# A minibinder for a MerR family transcriptional regulator

The target is a MerR family transcriptional regulator from Pseudomonadota.

Target sequence: MRIGELAARSGLTASRIRFYEASGLISAVERGANNYREYTPDAVLLLEIITSAQNAGFSLQEIRRLMPPRFDAKFDASHHDELVGALKRKVAEIEALRERLAESLERLHGIIDTIENRPEGLSCGDNAKRVMTRFRKQGASAPKTRRAPRARSS

Starting binder sequence: SLLVERGLRLFEELAAIISAEEALRRVKQNYPDLSDDDLTEIVVRYFRARGADDEGERVWEKYAASQ

Predicted starting complex, target first:
Amino acid sequence: MRIGELAARSGLTASRIRFYEASGLISAVERGANNYREYTPDAVLLLEIITSAQNAGFSLQEIRRLMPPRFDAKFDASHHDELVGALKRKVAEIEALRERLAESLERLHGIIDTIENRPEGLSCGDNAKRVMTRFRKQGASAPKTRRAPRARSS
Amino acid sequence: SLLVERGLRLFEELAAIISAEEALRRVKQNYPDLSDDDLTEIVVRYFRARGADDEGERVWEKYAASQ
């Protein structure tokens, strides 16, 4: 199929497909002297694999290293071990990020609680100082354990 | 190929001082015979050498969309 049809079937722009080809992630089959790019039907699946891996947090460099040289190449034990190792490393990276996001979420909840429990008559400046004092403490400490909901004023 | 090498050297000089998208636009202006495939190769080679393939994708997409 031509690049226009491949773009339509994959939901990608032709420019993005050309970038993947130039990056060595996909290959066209050249036809004649007019520089027409043609792709096998397997290219649709290959593009889906590439974009799914990017969405899962793999870099293009990681994807290029892990992709077999041909789509129909034999899947050997060396490639299997490399792929499994890369997947395990990515899981560990995502788990570490999840922990950091959980810490950030705990800090935000603490800030919200601090604001919602604002003493009556406190100036905007004094409340900001109070909030920032709490935020600095939470940025340096273990997860917050306070959970009681606060009454909201209206 | 020689044109691509000259374009890549200019891109390297400009990308140190202006955005990569603007650098690529100026490379095309200075070497109008560079094809889109040539410009894509320049971007791929520059960012791969710096371990930044994903940034290369973003730069190329932004440039291509502006054309």
């Amino acid at each position: 199929m031509r690049i226009g049809e491949l773009a339509a079937r994959s939901g990608l722009t032709a420019s993005r497909i050309r970038f993947y080809e130039a990056s060595g992630l996909i290959s066209a089959v050249e036809r004649g002297a007019n520089n027409y790019r043609e792709y096998t039907p397997d290219a649709v699946l290959l593009l889906e694999i590439i974009t799914s891996a990017q969405n899962a947090g793999f870099s293009l460099q990681e994807i290029r290293r892990l992709m077999p040289p041909r789509f129909d190449a034999k899947f050997d034990a060396s490639h299997h071990d490399e792929l499994v190792g890369a997947l395990k490393r990515k899981v560990a990276e995502i788990e570490a990020l999840r922990e950091r996001l959980a810490e950030s979420l705990e800090r935000l909840h603490g800030i919200i609680d601090t604001i919602e429990n604002r003493p009556e008559g406190l100036s905007c400046g004094d409340n900001a100082k109070r909030v920032m004092t709490r935020f600095r403490k939470q940025g340096a400490s273990a997860p917050k354990t306070r959970r009681a909901p606060r009454a909201r004023s209206s | 190929s020689l044109l691509v090498e000259r374009g890549l050297r200019l891109f390297e000089e400009l990308a140190a001082i202006i955005s990569a998208e603007e650098a690529l636009r100026r490379v095309k202006q200075n070497y109008p015979d560079l094809s889109d495939d040539d410009l894509t190769e320049i971007v791929v080679r520059y960012f791969r050498a710096r371990g930044a393939d994903d940034e290369g994708e973003r730069v190329w997409e932004k440039y291509a969309a502006s054309q």

Every structure and binding effect described here is a computational prediction rather than a measurement.

## Aspartates facing target arginines

Design 1 makes the change D37Q in the starting binder, our initial working design. Asp37, in the binder's third helix, forms salt bridges with target Arg18 and Arg37. Predicted engagement of the target wanes, and the change is dropped. No reliable pose emerges, but neutral glutamine cannot form salt bridges, and probably offers little in their place.

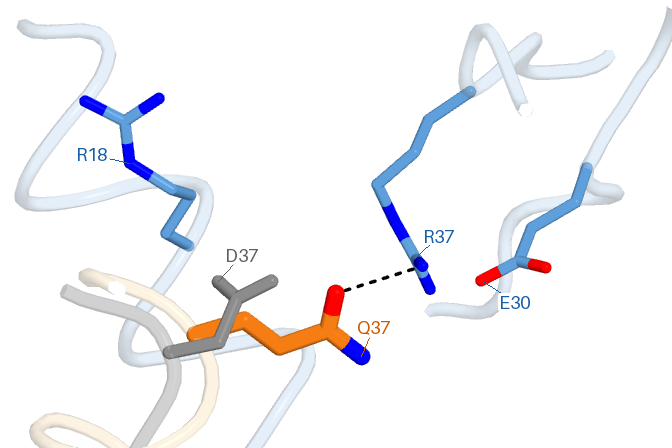
D37Q near target Arg18 and Arg37, with the old side chain gray, the new one orange and target residues blue. Throughout, dashed lines are the polar contacts of just the one model drawn; the text goes by what most predictions agree on, which may be fewer bonds.

Design 2, D53N, alters an aspartate in the binder's fourth helix that rests against target Leu60 and pairs with target Arg64. Predicted binding trails that of the working design, and the modelled placement is uncertain. Asparagine keeps nearly the same shape, so the missing charge is the likely cause.

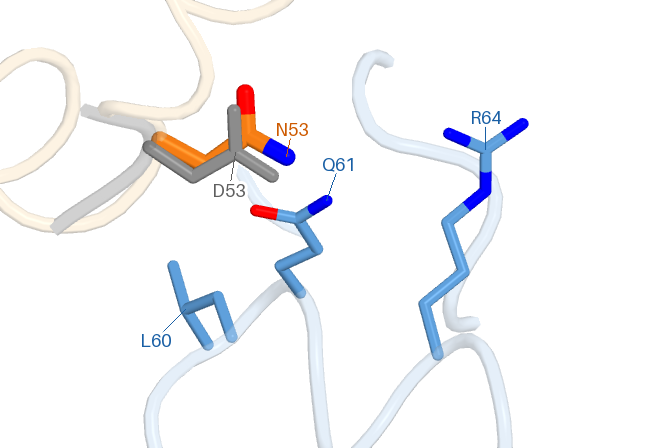
D53N near target Leu60, Gln61 and Arg64.

## Along the third and fourth helices

Design 3 is E57Q+A64Q, both in the fourth helix. Binder Glu57 forms a salt bridge with target Arg16, lies against Phe19, Tyr20 and Leu60, and hydrogen-bonds to Tyr20 and Gln54. Binder Ala64 grazes target Ser15. With these changes, the variant is expected roughly to match the working design, which stays in place. Gln57 retains target Phe19, Leu60 and Gln54 but loses Arg16 and Tyr20, while binder Gln64 settles against Ser15. Either the lost contacts matter little or the new one offsets them.

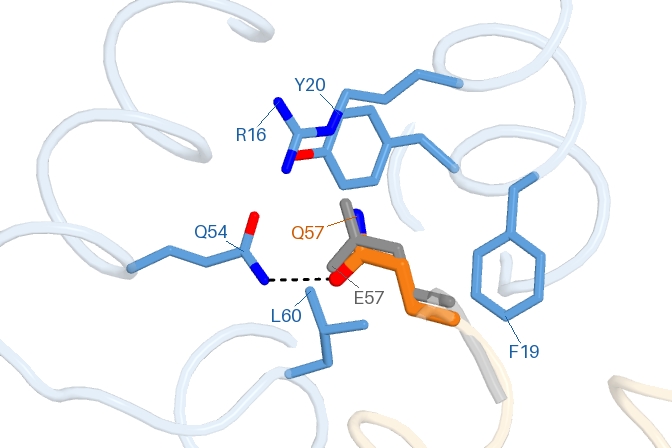
E57Q among target Arg16, Phe19, Tyr20, Gln54 and Leu60.

Design 4, D37W+R48E, replaces the aspartate paired with target Arg18 and Arg37, along with binder Arg48, which hydrogen-bonds to the backbone of target Ser23 and lies against the like-charged Arg64. The complex is predicted to form about as readily, and the pair is not kept. Trp37 spreads over target Ile3, Arg18, Glu21 and Arg37, and Glu48 trades the backbone bond for a salt bridge with Arg64. Binder Thr40 also reaches target Arg18, and binder Asp53 reaches Gln61. The new contacts plausibly balance the old.

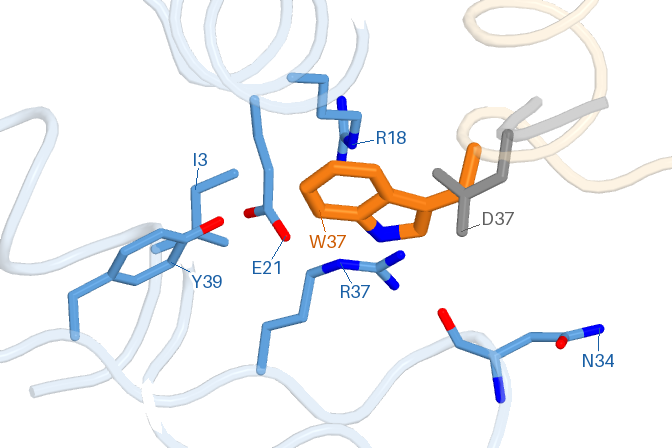
D37W beside target Ile3, Arg18, Glu21 and Arg37.

Design 5, D37K+D54L, changes the same arginine-facing aspartate and binder Asp54, which sits against target Ser59 and Leu60 and hydrogen-bonds to the Leu60 backbone. The pair is predicted to be strongly detrimental to binding and gives no dependable pose. Lysine would bring positive charge toward the target arginines, and leucine's side chain cannot hydrogen-bond. Either could be responsible.

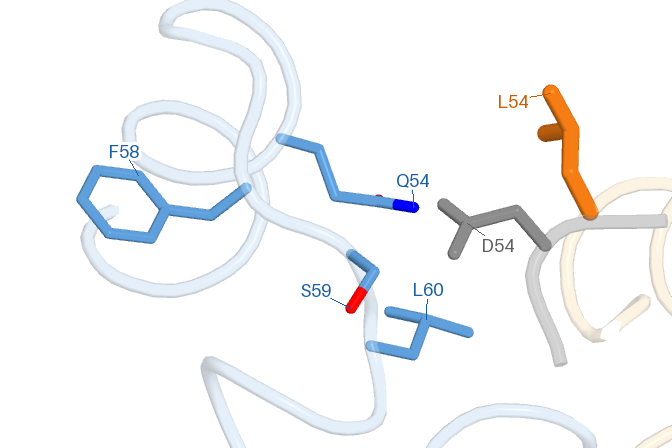
D54L beside target Phe58, Ser59 and Leu60.

Design 6 is T40A+E57Q. Binder Thr40, in the third helix, leans on target Phe19 and Ala22, while Glu57 holds its salt bridge to target Arg16 amid the contacts described above. Predicted engagement intensifies, and this becomes the working design. Ala40 only brushes target Ala22, and binder Val44 now reaches target Ser23. Gln57 gives up the salt bridge but stays against target Phe19 and Leu60, bonding to Tyr20 and Gln54. The smaller residue at 40 may let the helix seat more closely, although neither change is tested alone.

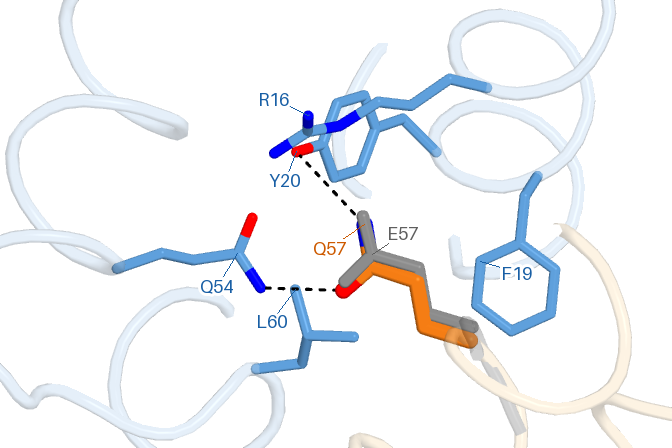
E57Q with target Arg16, Phe19, Tyr20, Gln54 and Leu60.

## Around target Phe19 and Leu60

Design 7, D53R+Q57W, replaces the binder's partner for target Arg64 and the glutamine bonded to target Tyr20 and Gln54. Predicted binding falls far behind that of the working design, with no trustworthy pose. Arg53 would probably repel target Arg64, and tryptophan may be too bulky between target Phe19 and Leu60.

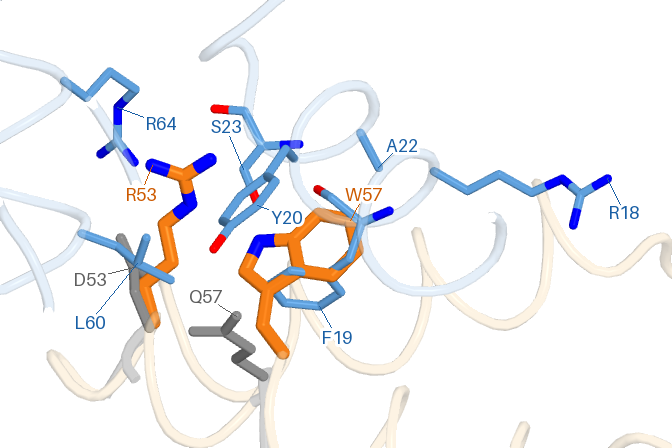
Q57W and D53R, laid onto the earlier design's pose, near target Phe19, Tyr20, Leu60 and Arg64.

Design 8 is W60E+E61W, farther along the fourth helix. Binder Trp60 lies on target Phe19 and hydrogen-bonds to the Ser15 backbone, while binder Glu61 pairs with target Arg16. With this exchange, the working design is expected to remain much the better binder. The variant finds no convincing placement, which suggests that the aromatic ring, the negative charge or both are needed where they were.

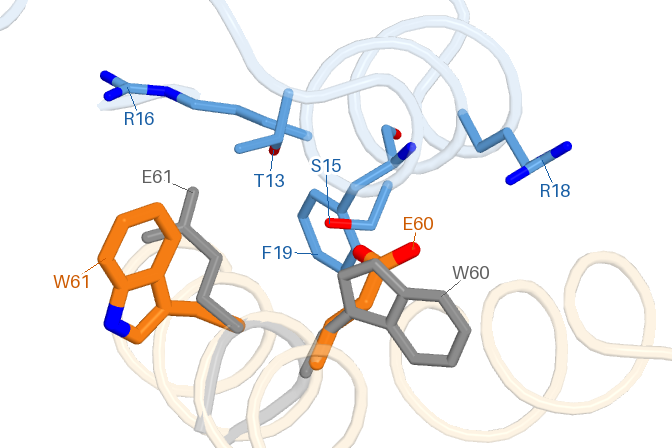
W60E and E61W, laid onto the earlier design's pose, near target Ser15, Arg16 and Phe19.

Design 9, V44F+W60M, changes that tryptophan together with binder Val44, which nestles against target Phe19, Ala22 and Ser23. The complex is predicted to form far less readily, and its geometry is uncertain. Both replacements are hydrophobic, but phenylalanine may overfill the valine's space, and methionine lacks tryptophan's flat ring and hydrogen-bond donor.

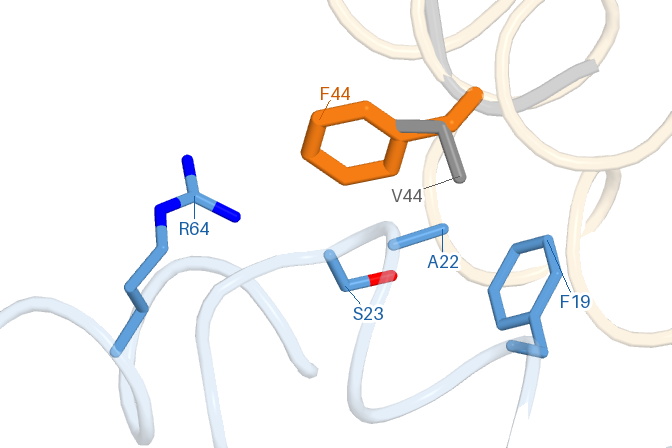
V44F, laid onto the earlier design's pose, near target Phe19, Ala22 and Ser23.

## The second helix

Design 10, N30R, alters a residue in the binder's second helix that has no lasting contact with the target. The change is predicted to benefit binding and joins the working design. Arg30 makes no persistent target contact either, so the contacts do not explain the gain.

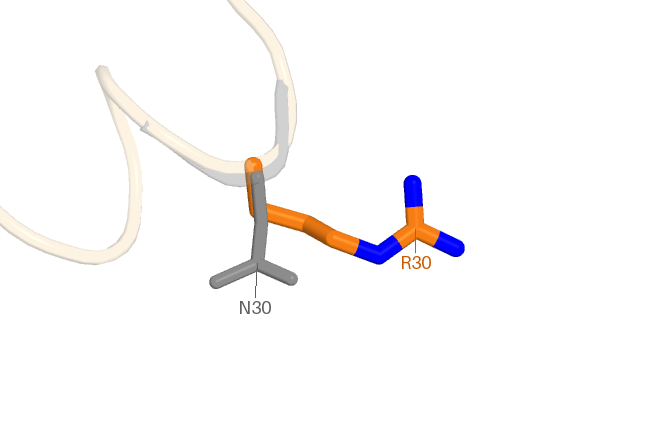
N30R, with no target residue close enough to be drawn.

## Valine 44 and other contact positions

Design 11 is D37E+V44R, replacing the aspartate paired with target Arg18 and Arg37 and the valine beside target Phe19. Predicted engagement wanes sharply, leaving no reliable pose. Glutamate preserves the charge, so suspicion falls on the long, charged arginine in a snug, largely nonpolar site, though the effects are not separated.

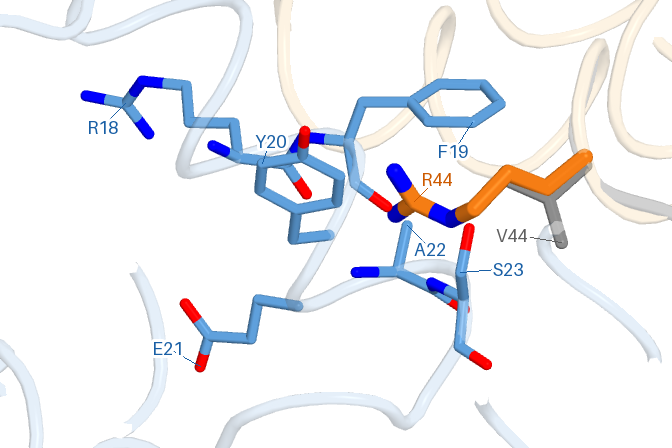
V44R, laid onto the earlier design's pose, near target Phe19, Ala22 and Ser23.

Design 12, V44T+D54V, changes the same valine and the aspartate bonded to the backbone of target Leu60. Predicted binding trails the working design by a wide margin, with no dependable placement. Threonine would put a hydroxyl into a nonpolar contact, while Val54 has no side-chain hydrogen-bond acceptor and favors helices less.

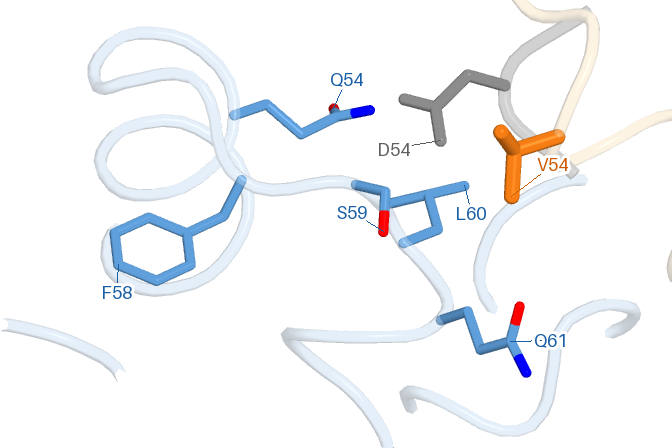
D54V beside target Phe58, Ser59 and Leu60.

Design 13 is V44I+Q57L. Both original residues touch target Phe19, and Gln57 also bonds to target Tyr20 and Gln54. With these changes, the working design is expected to stay far ahead. Ile44 keeps the valine's contacts, and Leu57 meets target Arg16, Phe19 and Leu60 but forms no hydrogen bonds. Binder Asp53 slips off target Leu60, and binder Trp60 no longer rests on Ser15. The lost bonds, or a shift caused by isoleucine's extra bulk, could account for the decline.

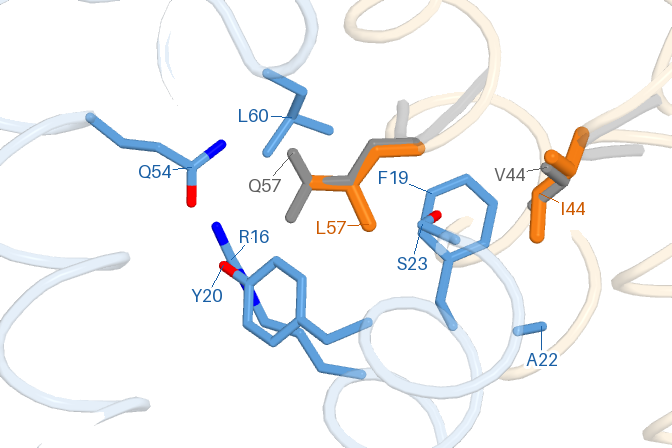
Q57L and V44I among target Phe19, Tyr20, Ala22, Ser23, Gln54 and Leu60.

Design 14, V44I+D54K, again enlarges the valine facing target Phe19, and replaces the aspartate beside target Ser59 and Leu60. The complex is predicted to form much less readily, with no clear pose. Lysine cannot accept a backbone hydrogen bond as aspartate can. However, both designs containing Ile44 fare badly, so that residue may share the blame.

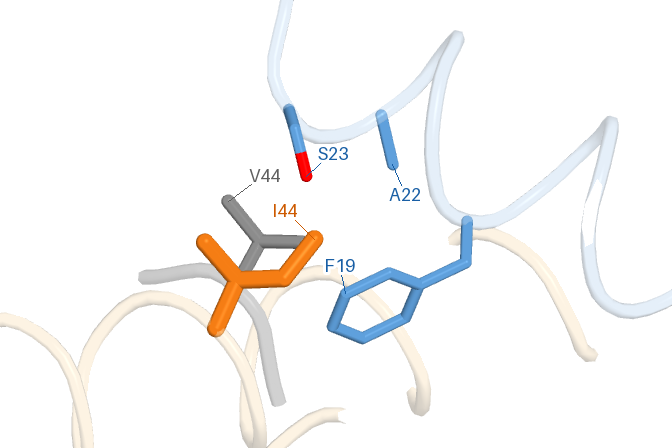
V44I against target Phe19, Ala22 and Ser23.

## Beside target Arg64

Design 15 is R48K+D53G. Binder Arg48 bonds to the backbone of target Ser23, and binder Asp53 contacts target Leu60 and Arg64. The pair is predicted to be highly detrimental to binding. Lys48 loses the backbone bond yet remains near target Arg64, while Gly53 merely skims Phe19 and Leu60. The repulsion probably persists without a salt bridge to offset it, and glycine may loosen the helix.

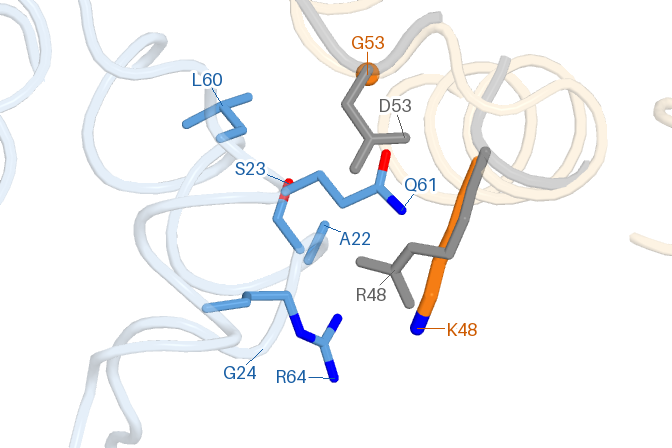
R48K and D53G near target Ser23, Leu60 and Arg64.

Design 16, D33G+D53E, changes a binder loop residue with no lasting target contact and the aspartate paired with target Arg64. Predicted engagement intensifies, and both changes enter the working design. Glu53 keeps the salt bridge and the contact with target Leu60 and adds a hydrogen bond to target Ser23, while binder Arg48 no longer presses on Arg64. Glutamate's longer reach is a plausible cause, though Gly33, still away from the target, could contribute through the loop.

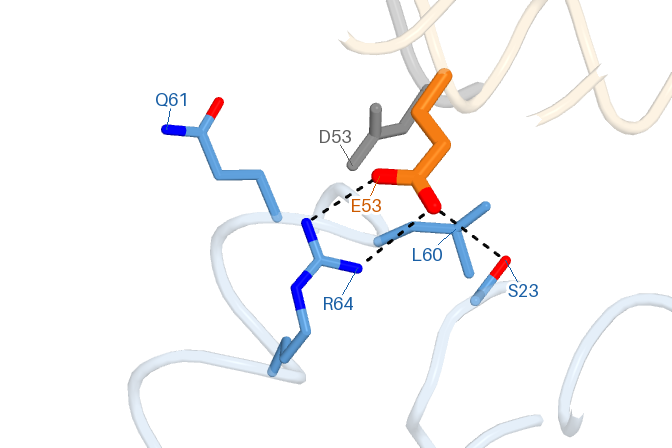
D53E among target Ser23, Leu60, Gln61 and Arg64.

## Light contacts and neighboring aspartates

Design 17 is E41Q+G56K. Binder Glu41 grazes target Ala22, and binder Gly56, in the fourth helix, grazes target Phe19. With these changes, the working design is expected to bind far better than the variant, which has no reliable pose. Glycine's slight contact may conceal a tight spot with no room for lysine, though the charge lost at 41 could also matter.

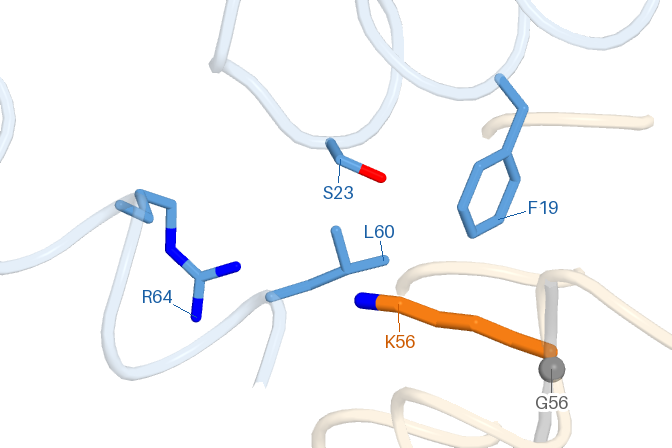
G56K near target Phe19, Ser23, Leu60 and Arg64.

Design 18, D37A+G56L, replaces the aspartate facing target Arg18 and Arg37 and the same glycine. The complex is predicted to form far less readily, and its placement is uncertain. Alanine offers neither salt bridges nor tryptophan's broad surface, and leucine may crowd target Phe19.

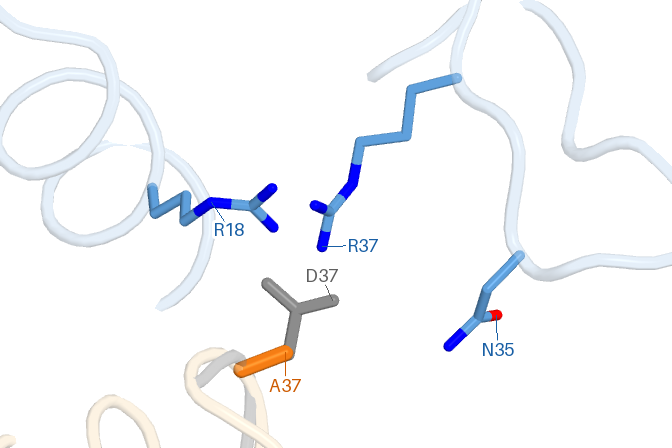
D37A, laid onto the earlier design's pose, near target Arg18, Asn35 and Arg37.

Design 19 is D36N+D54N. Binder Asp36 brushes target Arg18, and binder Asp54 lies against target Ser59 and Leu60. The pair is predicted to be detrimental to binding and is dropped. Asn36 has no stable target contact. Asn54 keeps the backbone hydrogen bond but loses its packing against Leu60, and binder Glu53 loses its bond to target Ser23. Removing negative charge near this arginine-rich surface may weaken the attraction.

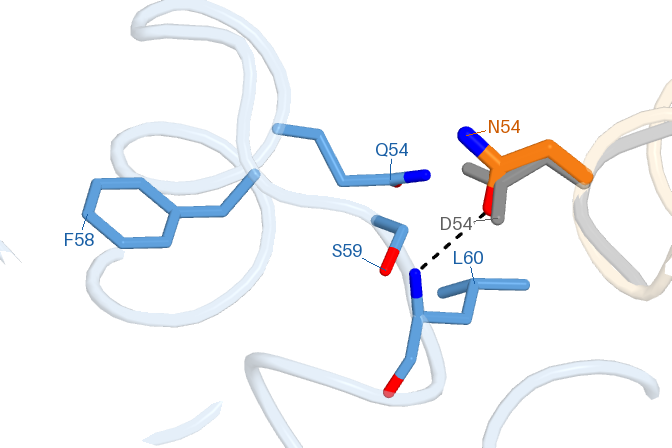
D54N beside target Phe58, Ser59 and Leu60.

## What this target wants

Design 16 is the best overall. It carries N30R+D33G+T40A+D53E+E57Q and is predicted to bind far better than the starting binder, with a confidently modelled interface.

Final binder sequence: SLLVERGLRLFEELAAIISAEEALRRVKQRYPGLSDDDLAEIVVRYFRARGAEDEGQRVWEKYAASQ

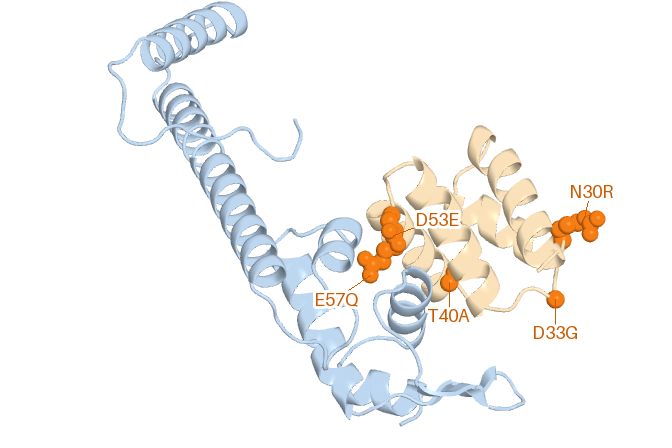
The final complex, with the target pale blue, the binder pale orange and side chains that differ from the start shown as orange spheres.

The predictions favor a close fit around target Phe19, supplied by binder Val43, Val44, Gln57 and Trp60. Position 44 appears to suit compact valine, and position 60 an aromatic ring that can also bond to the target Ser15 backbone. Position 57 suits a polar side chain that reaches target Tyr20 and Gln54, with no evident need for charge. Small residues are favored at binder positions 40 and 56.

Around this center, the predictions favor acidic binder residues: Asp37 for target Arg18 and Arg37, Glu53 for Arg64 and Ser23, Glu61 for Arg16, and Asp54 for the Leu60 backbone. Binder Arg48 bonds to the target Ser23 backbone, although Trp37 with Glu48 is a comparable alternative in the starting binder.

The predictions disfavor simply neutralizing binder positions 37 or 53, placing positive charge at 37, 53 or 54, adding bulk at 44 or 56, and putting hydrophobic residues at 54 or 57. Only the first of these cautions rests on single changes, while the others are inferred from pairs.